Nanobody mutations against a RelE/ParE family toxin

An arginine projects from a helix beside a stretch of leucines and isoleucines, marking the binding site on this type II toxin-antitoxin system RelE/ParE family toxin from Alphaproteobacteria. Every structure and binding effect described here comes from computation, and none has been measured.

Target sequence, possibly a single domain: MRWKIVVHQKALEEIDNLPVEMRAKLARLLEIIQSVGPLGLCEPYAKSLGQKLWEIRLRGKDGIARVIYVALSNQTVGILHAFIKKTQKTPKQALDCAKKRLKEL

Starting nanobody: DVQLVESGGGVVQPGGSLRLSCVASGYGYTFLMMGWYRQAPGKEREKVAHINLLGRPTYADSAKGRFTISRDESKNTVYLQMNSLRPEDTAAYYCRAFSFPDMEFYWGQGTLVTVSS

Predicted starting complex, target first:
């Protein structure tokens, strides 16, 4: 039972810009999702944002990264947005960004 | 290690067609995104098209309607069918992929496309 991971084009760029420690942590969490699905991540690692959207928080020495993802049909998870909290994006702005990108997956 | 190998470039007259192929290799890797970029002499490298694991393509404006990207997930291969080629499409064409679990972008070596009379 393997889940497919897809990533929005702009989220790929955002992930590439994360510090290497945060990318490594994200990769480990995505391997869990790939193996057992998004329910394999529980609080405090993932929080529901409503409307099938979820958020992962990754702590590193350079701050906290937030990664917004969606559970899709057919055992698929979409990665929509990745950013470091210090970039001053409000929760609503981040959620609106993710909702827009969901339409573009 | 991940490697991307392009093929299919060549010389063609305006209005002609070419099909580019890129094979990604690397045991244990999944390629979450594969795509094509190009760079004409003296210009910056620019996106042409990319395609995700769901098969959803995205095109630059210059490619829409003329180019088609597709992928064969079983062979880790991405294709770019280029039709109605114009002299301004002359460039080195590069495959790019984002691999998992290493979370890295990779580039191919490029294949040259020349469109001239």
């Amino acid at each position: 039972m393997r889940w497919k991971i897809v990533v929005h084009q702009k989220a790929l760029e955002e992930i590439d810009n994360l510090p290497v420690e945060m990318r490594a942590k994200l990769a480990r969490l995505l391997e869990i999702i790939q193996s057992v699905g998004p329910l394999g991540l529980c609080e405090p690692y993932a929080k529901s944002l409503g409307q099938k959207l979820w958020e992962i928080r990754l702590r590193g020495k350079d701050g906290i990264a937030r990664v917004i993802y969606v559970a899709l049909s057919n055992q698929t998870v979409g990665i929509l947005h990745a950013f470091i909290k210090k970039t001053q994006k409000t929760p609503k702005q981040a959620l609106d960004c993710a909702k827009k990108r969901l339409k573009e997956l | 290690d991940v490697q991307l190998v392009e093929s299919g470039g060549g010389v063609v007259q305006p209005g002609g067609s070419l099909r580019l192929s890129c094979v990604a290799s690397g045991y244990g890797y999944t390629f979450l995104m594969m795509g094509w970029y190009r760079q004409a002499p003296g210009k910056e490298r620019e996106k042409v098209a990319h395609i995700n694991l769901l098969g959803r393509p995205t095109y630059a404006d210059s490619a829409k309607g003329r180019f088609t990207i597709s992928r064969d997930e079983s062979k880790n291969t991405v294709y770019l069918q280029m039709n109605s080629l114009r002299p301004e499409d002359t460039a080195a064409y590069y495959c790019r992929a984002f691999s998992f679990p290493d979370m890295e972008f990779y580039w191919g070596q490029g294949t040259l496309v020349t469109v001239s009379s």

Residues are numbered sequentially along each chain, not by an antibody scheme. All mutations are in the nanobody, and each trial is made on and compared with the current lead, initially the starting design.

1. Q: T30 in CDR1 only grazes target Q34, and T58 in CDR2 only grazes target Q9. What follows from T30P with T58A? A: The pair ranks far worse. Neither new residue keeps a steady contact, although nanobody F98 and F105 gain contacts with target I15 and D16, respectively. The contacts do not explain the drop; proline may strain CDR1.

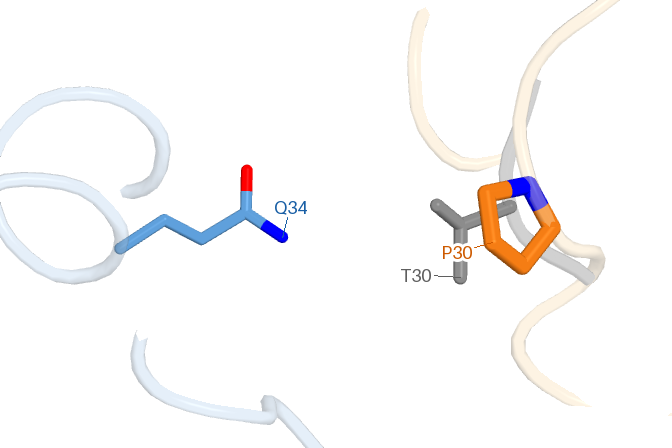
T30P near target Q34, with the old side chain gray, the new one orange and target residues blue. Only one of the repeated predictions is pictured each time, with dashes for its possible hydrogen bonds; the description keeps to bonds found in a majority of the models.

2. Q: M33 in CDR1 rests on target L12, while F100 in CDR3 lies against target I5, A27, L30 and E31. How do M33Y and F100R fare? A: They are predicted to be very damaging, and no reliable complex emerges. Tyrosine may crowd L12, or arginine may suit the largely nonpolar patch poorly.

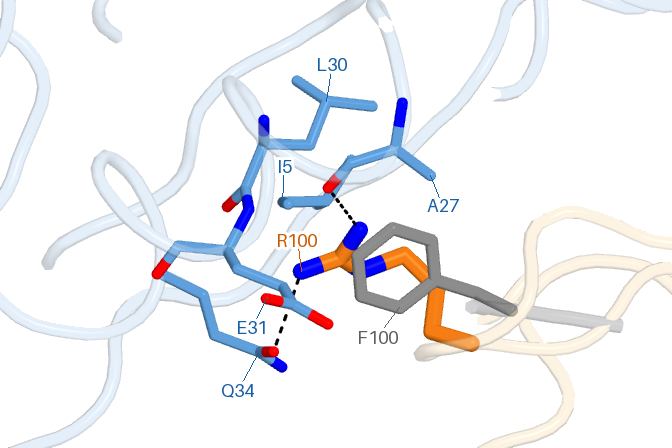
F100R with target I5, A27, L30, E31 and Q34.

3. Q: L32 in CDR1 and L53 in CDR2 meet the target's strand at I5 and K4, respectively. What do L32I and L53V do? A: They are predicted to be tolerated, with essentially no change, and the current lead stays. I32 now touches target V7, and V53 touches target V6. One set of nonpolar contacts seems to substitute for another.

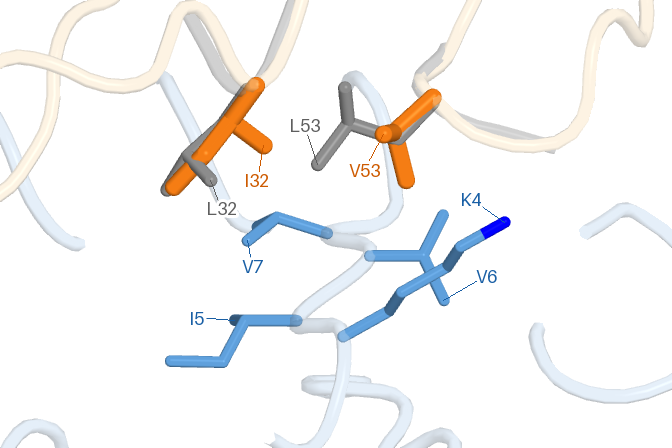
L32I and L53V beside target K4, I5, V6 and V7.

4. Q: L32 contacts target I5, and T58 brushes target Q9. What about L32R with T58I? A: This variant ranks much worse, and its placement is uncertain. A charge against the nonpolar strand residues is a plausible cause, but T58I could contribute.

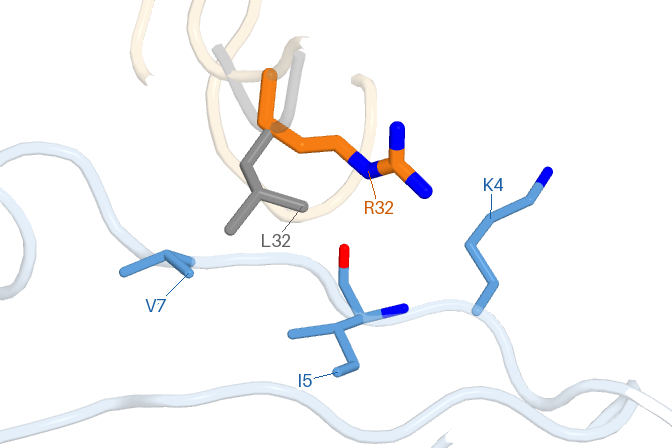
L32R, laid onto the earlier design's pose, near target K4, I5 and V7.

5. Q: N52 in CDR2 makes only glancing contact with target L105. What is the effect of N52R alone? A: It is computed to be strongly unfavorable, leaving no dependable binding arrangement. Arginine may be too large here, or asparagine may help shape the loop.

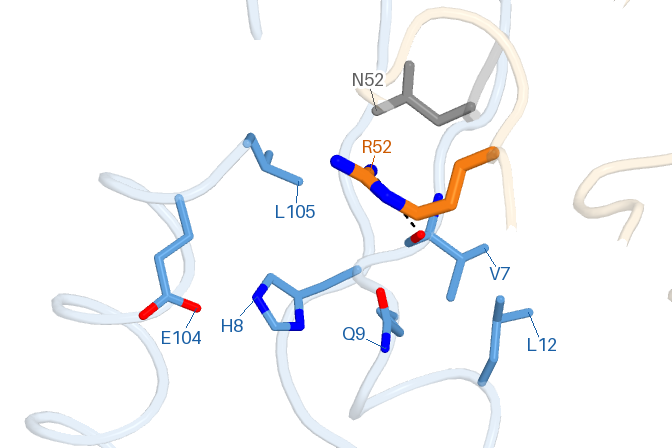
N52R among target V7, H8, Q9, L12, E104 and L105.

6. Q: N52 skims target L105, and F100 covers target I5, A27, L30 and E31. How does N52S with F100Y compare? A: The variant is predicted to bind far more weakly and cannot be placed with confidence. Losing asparagine may again matter, or the tyrosine hydroxyl may be costly to bury.

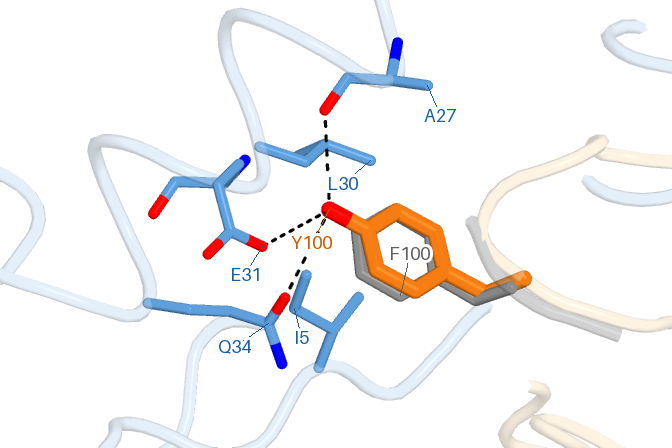
F100Y with target I5, A27, L30, E31 and Q34.

7. Q: S99 in CDR3 has no lasting target contact, while F100 sits on target I5, A27, L30 and E31. What comes of S99A with F100L? A: The pair ranks far worse, without a trustworthy model of the complex. Leucine may fill the patch less well than a flat ring, though this trial cannot separate the mutations.

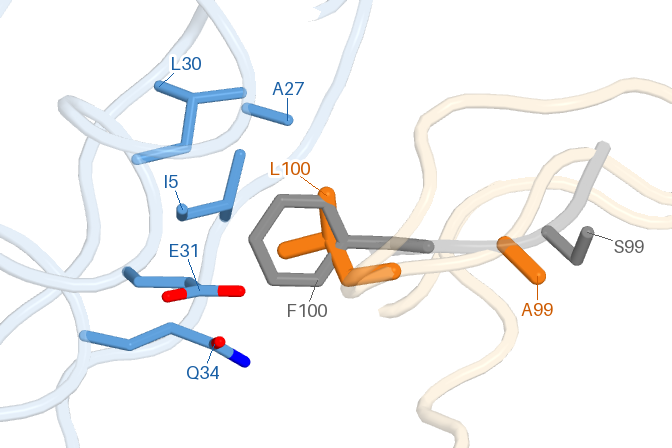
F100L and S99A near target I5, A27, L30, E31 and Q34.

8. Q: Y29 in CDR1 makes no steady target contact. Nanobody E104 in CDR3 forms a salt bridge with target R23 but lies near the like-charged target D16. What do Y29E and E104S bring? A: Together they are computed to be favorable and give the new current lead. S104 hydrogen-bonds to R23, as does the backbone of nanobody M103, while E29 stays clear of the target. Relieving repulsion from D16 may outweigh the lost salt bridge, but neither mutation is tested alone.

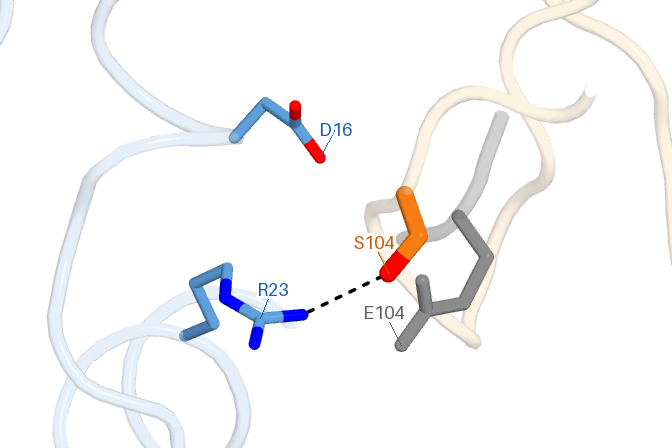
E104S with target D16 and R23.

9. Q: F105 in CDR3 lies across target L12, E13 and D16. What does F105K do? A: It is predicted to be severely damaging. Lysine forms a salt bridge with D16 but gives up L12 and E13. The salt bridge from nanobody R96 to E13 also disappears, along with the M103 backbone bond to target R23. The new charge pair apparently cannot replace the ring's packing.

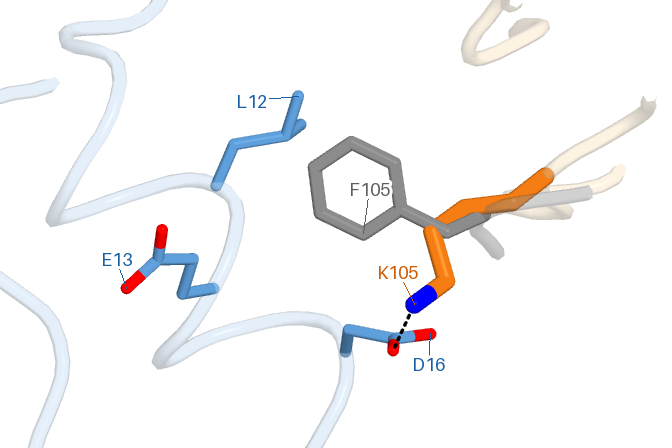
F105K with target L12, E13 and D16.

10. Q: F100 now contacts target A27, L30, E31 and Q34, and M103 in CDR3 nestles against target I15, R23, L26 and A27. How do F100W and M103S perform? A: They rank much worse, and the pose becomes uncertain. Tryptophan may be too bulky, serine may leave a nonpolar hollow unfilled, or both.

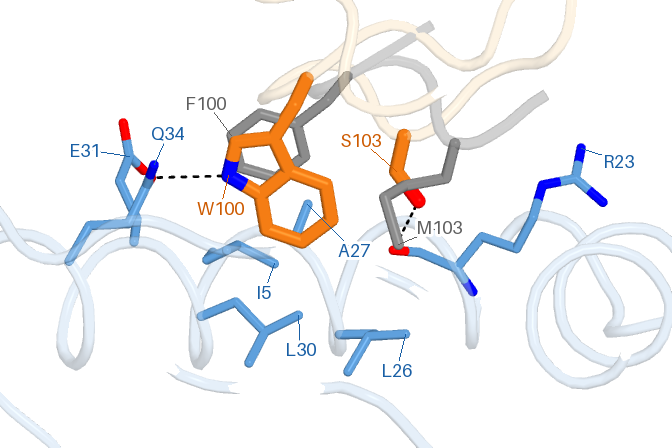
F100W and M103S with target I5, R23, L26, A27, L30, E31 and Q34.

11. Q: M103 touches target I15, R23, L26 and A27. What happens with M103L? A: The variant is predicted to bind more tightly and becomes the current lead. Leucine contacts I15, L26, A27 and now target L30, keeping the backbone bond to R23, while F100 regains target I5. A branched, less flexible side chain probably fits this hollow better.

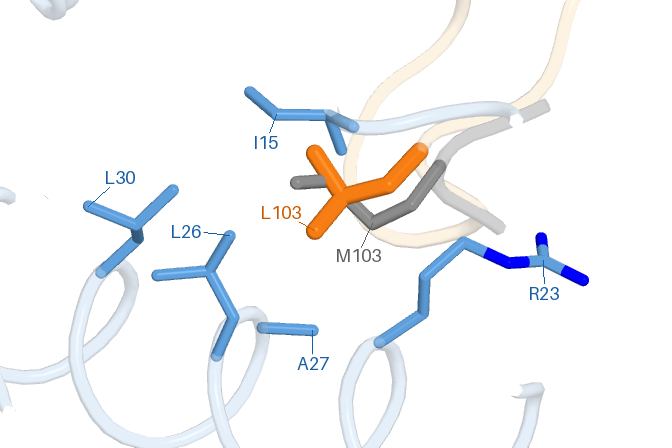
M103L with target I15, R23, L26, A27 and L30.

12. Q: S99 still has no regular contact with the target. What does S99A do by itself? A: It is computed to be neutral and is not kept. Alanine makes no steady contact either. This points to F100L as the likelier problem in trial 7, although the background differs.

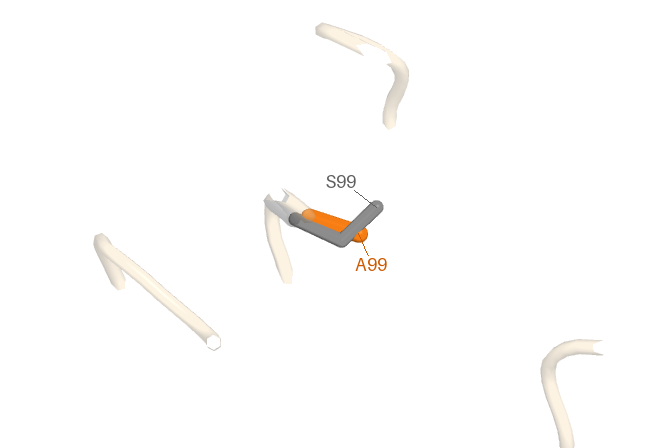
S99A, with no target residue close enough to be drawn.

13. Q: F105 rests on target L12, E13 and D16, and its backbone hydrogen-bonds to D16. How does F105Y compare? A: It ranks worse. Tyrosine keeps the packing and hydrogen-bonds to E13, but the backbone bond to D16 is absent. The hydroxyl may pull the residue slightly out of position.

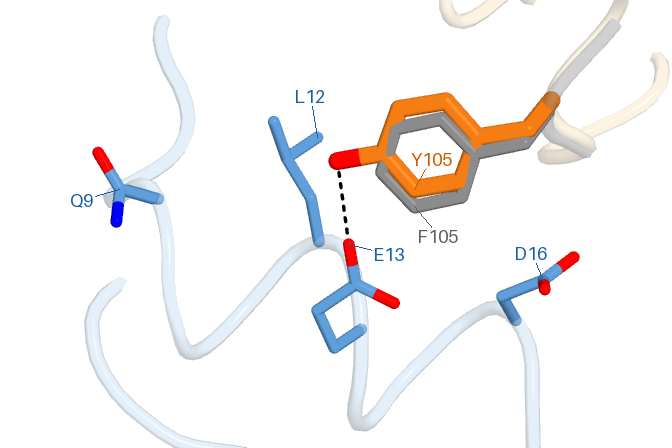
F105Y with target Q9, L12, E13 and D16.

14. Q: In the current lead, L32 only brushes target I5 and V7, and L53 only brushes target I5 and V6. What results from L32F with L53I? A: The pair is predicted to be advantageous and is carried forward. F32 packs against I5, V7 and target L12, and I53 settles on V6. F100 trades I5 for target Q34, and F98 adds target D16. Fuller coverage of the strand probably helps, though the credit cannot be divided.

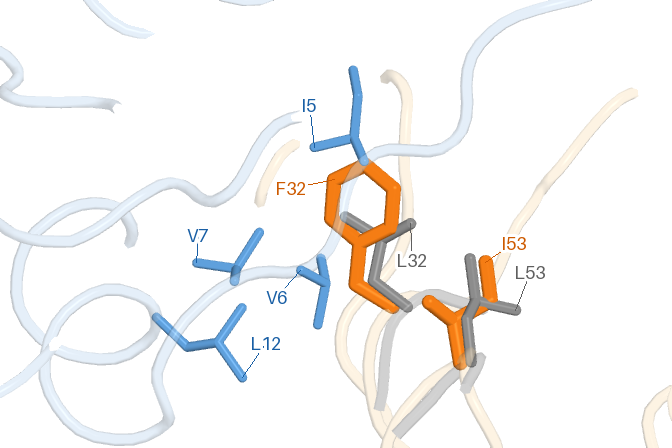
L32F and L53I with target I5, V6, V7 and L12.

15. Q: I53 sits on target V6, and F100 on target A27, L30, E31 and Q34. What do I53Y and F100R yield? A: The variant is predicted to bind much more weakly. Y53 merely grazes target I5. R100 hydrogen-bonds to Q34 but loses the ring's packing and approaches the positive target R2. Lost packing and repulsion may both contribute, even though F32 picks up L30.

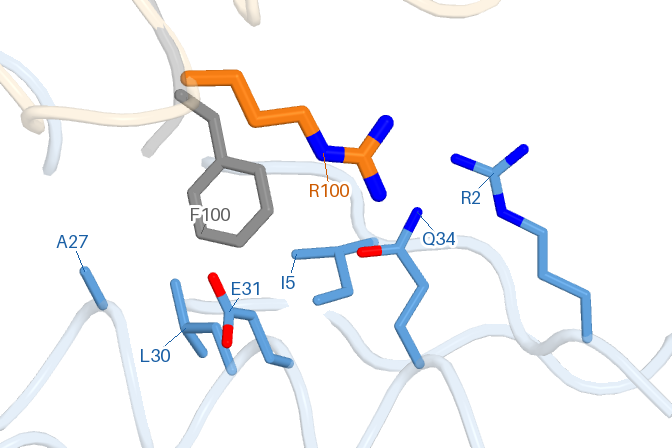
F100R with target R2, I5, A27, L30, E31 and Q34.

16. Q: I53 contacts target V6, while P101 in CDR3 lightly touches target A27 and E31. What is the effect of I53L with P101I? A: It is computed to be highly unfavorable. L53 only skims target I5 and V6, I101 only skims A27, and F100 loses A27. Because earlier leads carry L53, removal of a loop-stiffening proline is the likelier cause, though it is not isolated.

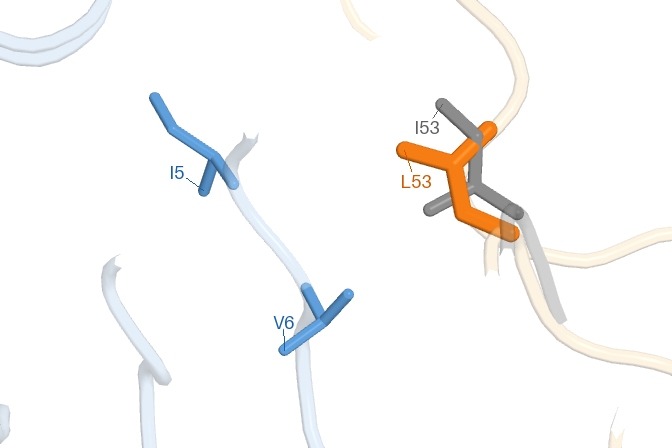
I53L beside target I5 and V6.

The best design overall comes from trial 14 and carries Y29E, L32F, L53I, M103L and E104S. It ranks far better than the start, and its interface is predicted with confidence.

Final nanobody: DVQLVESGGGVVQPGGSLRLSCVASGYGETFFMMGWYRQAPGKEREKVAHINILGRPTYADSAKGRFTISRDESKNTVYLQMNSLRPEDTAAYYCRAFSFPDLSFYWGQGTLVTVSS

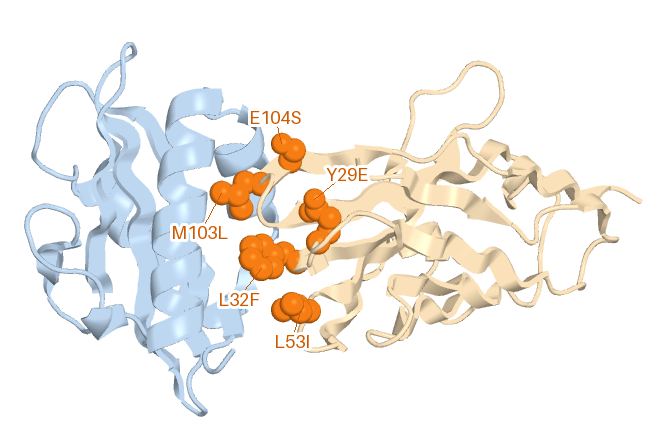
The final complex, with the target pale blue, the nanobody pale orange and side chains that differ from the start as orange spheres.

The predictions favor nonpolar coverage of the target's helices and neighboring strand, led by CDR3. They prefer leucine at nanobody position 103, against target I15, L26, A27 and L30, and phenylalanine at 105, over target L12, E13 and D16. Phenylalanine also appears best at 100, although every replacement comes with a second mutation. On the strand, F32 and I53 together suit target I5, V6 and V7, while nanobody M33 and F98 help cover L12.

Polar contacts surround this core. The favored design has a small, neutral serine at 104 that bonds to target R23 without repelling D16. Nanobody R96 pairs with target E13, K47 bonds to target Q9, and R56 bonds to the backbone of target E104 and L105.

The predictions argue against arginine at 52 and lysine or tyrosine at 105. Less certainly, they discourage arginine at 32 or 100, serine at 103, proline at 30 and the loss of P101. A new salt bridge or hydrogen bond does not appear to repay disturbed packing on this target.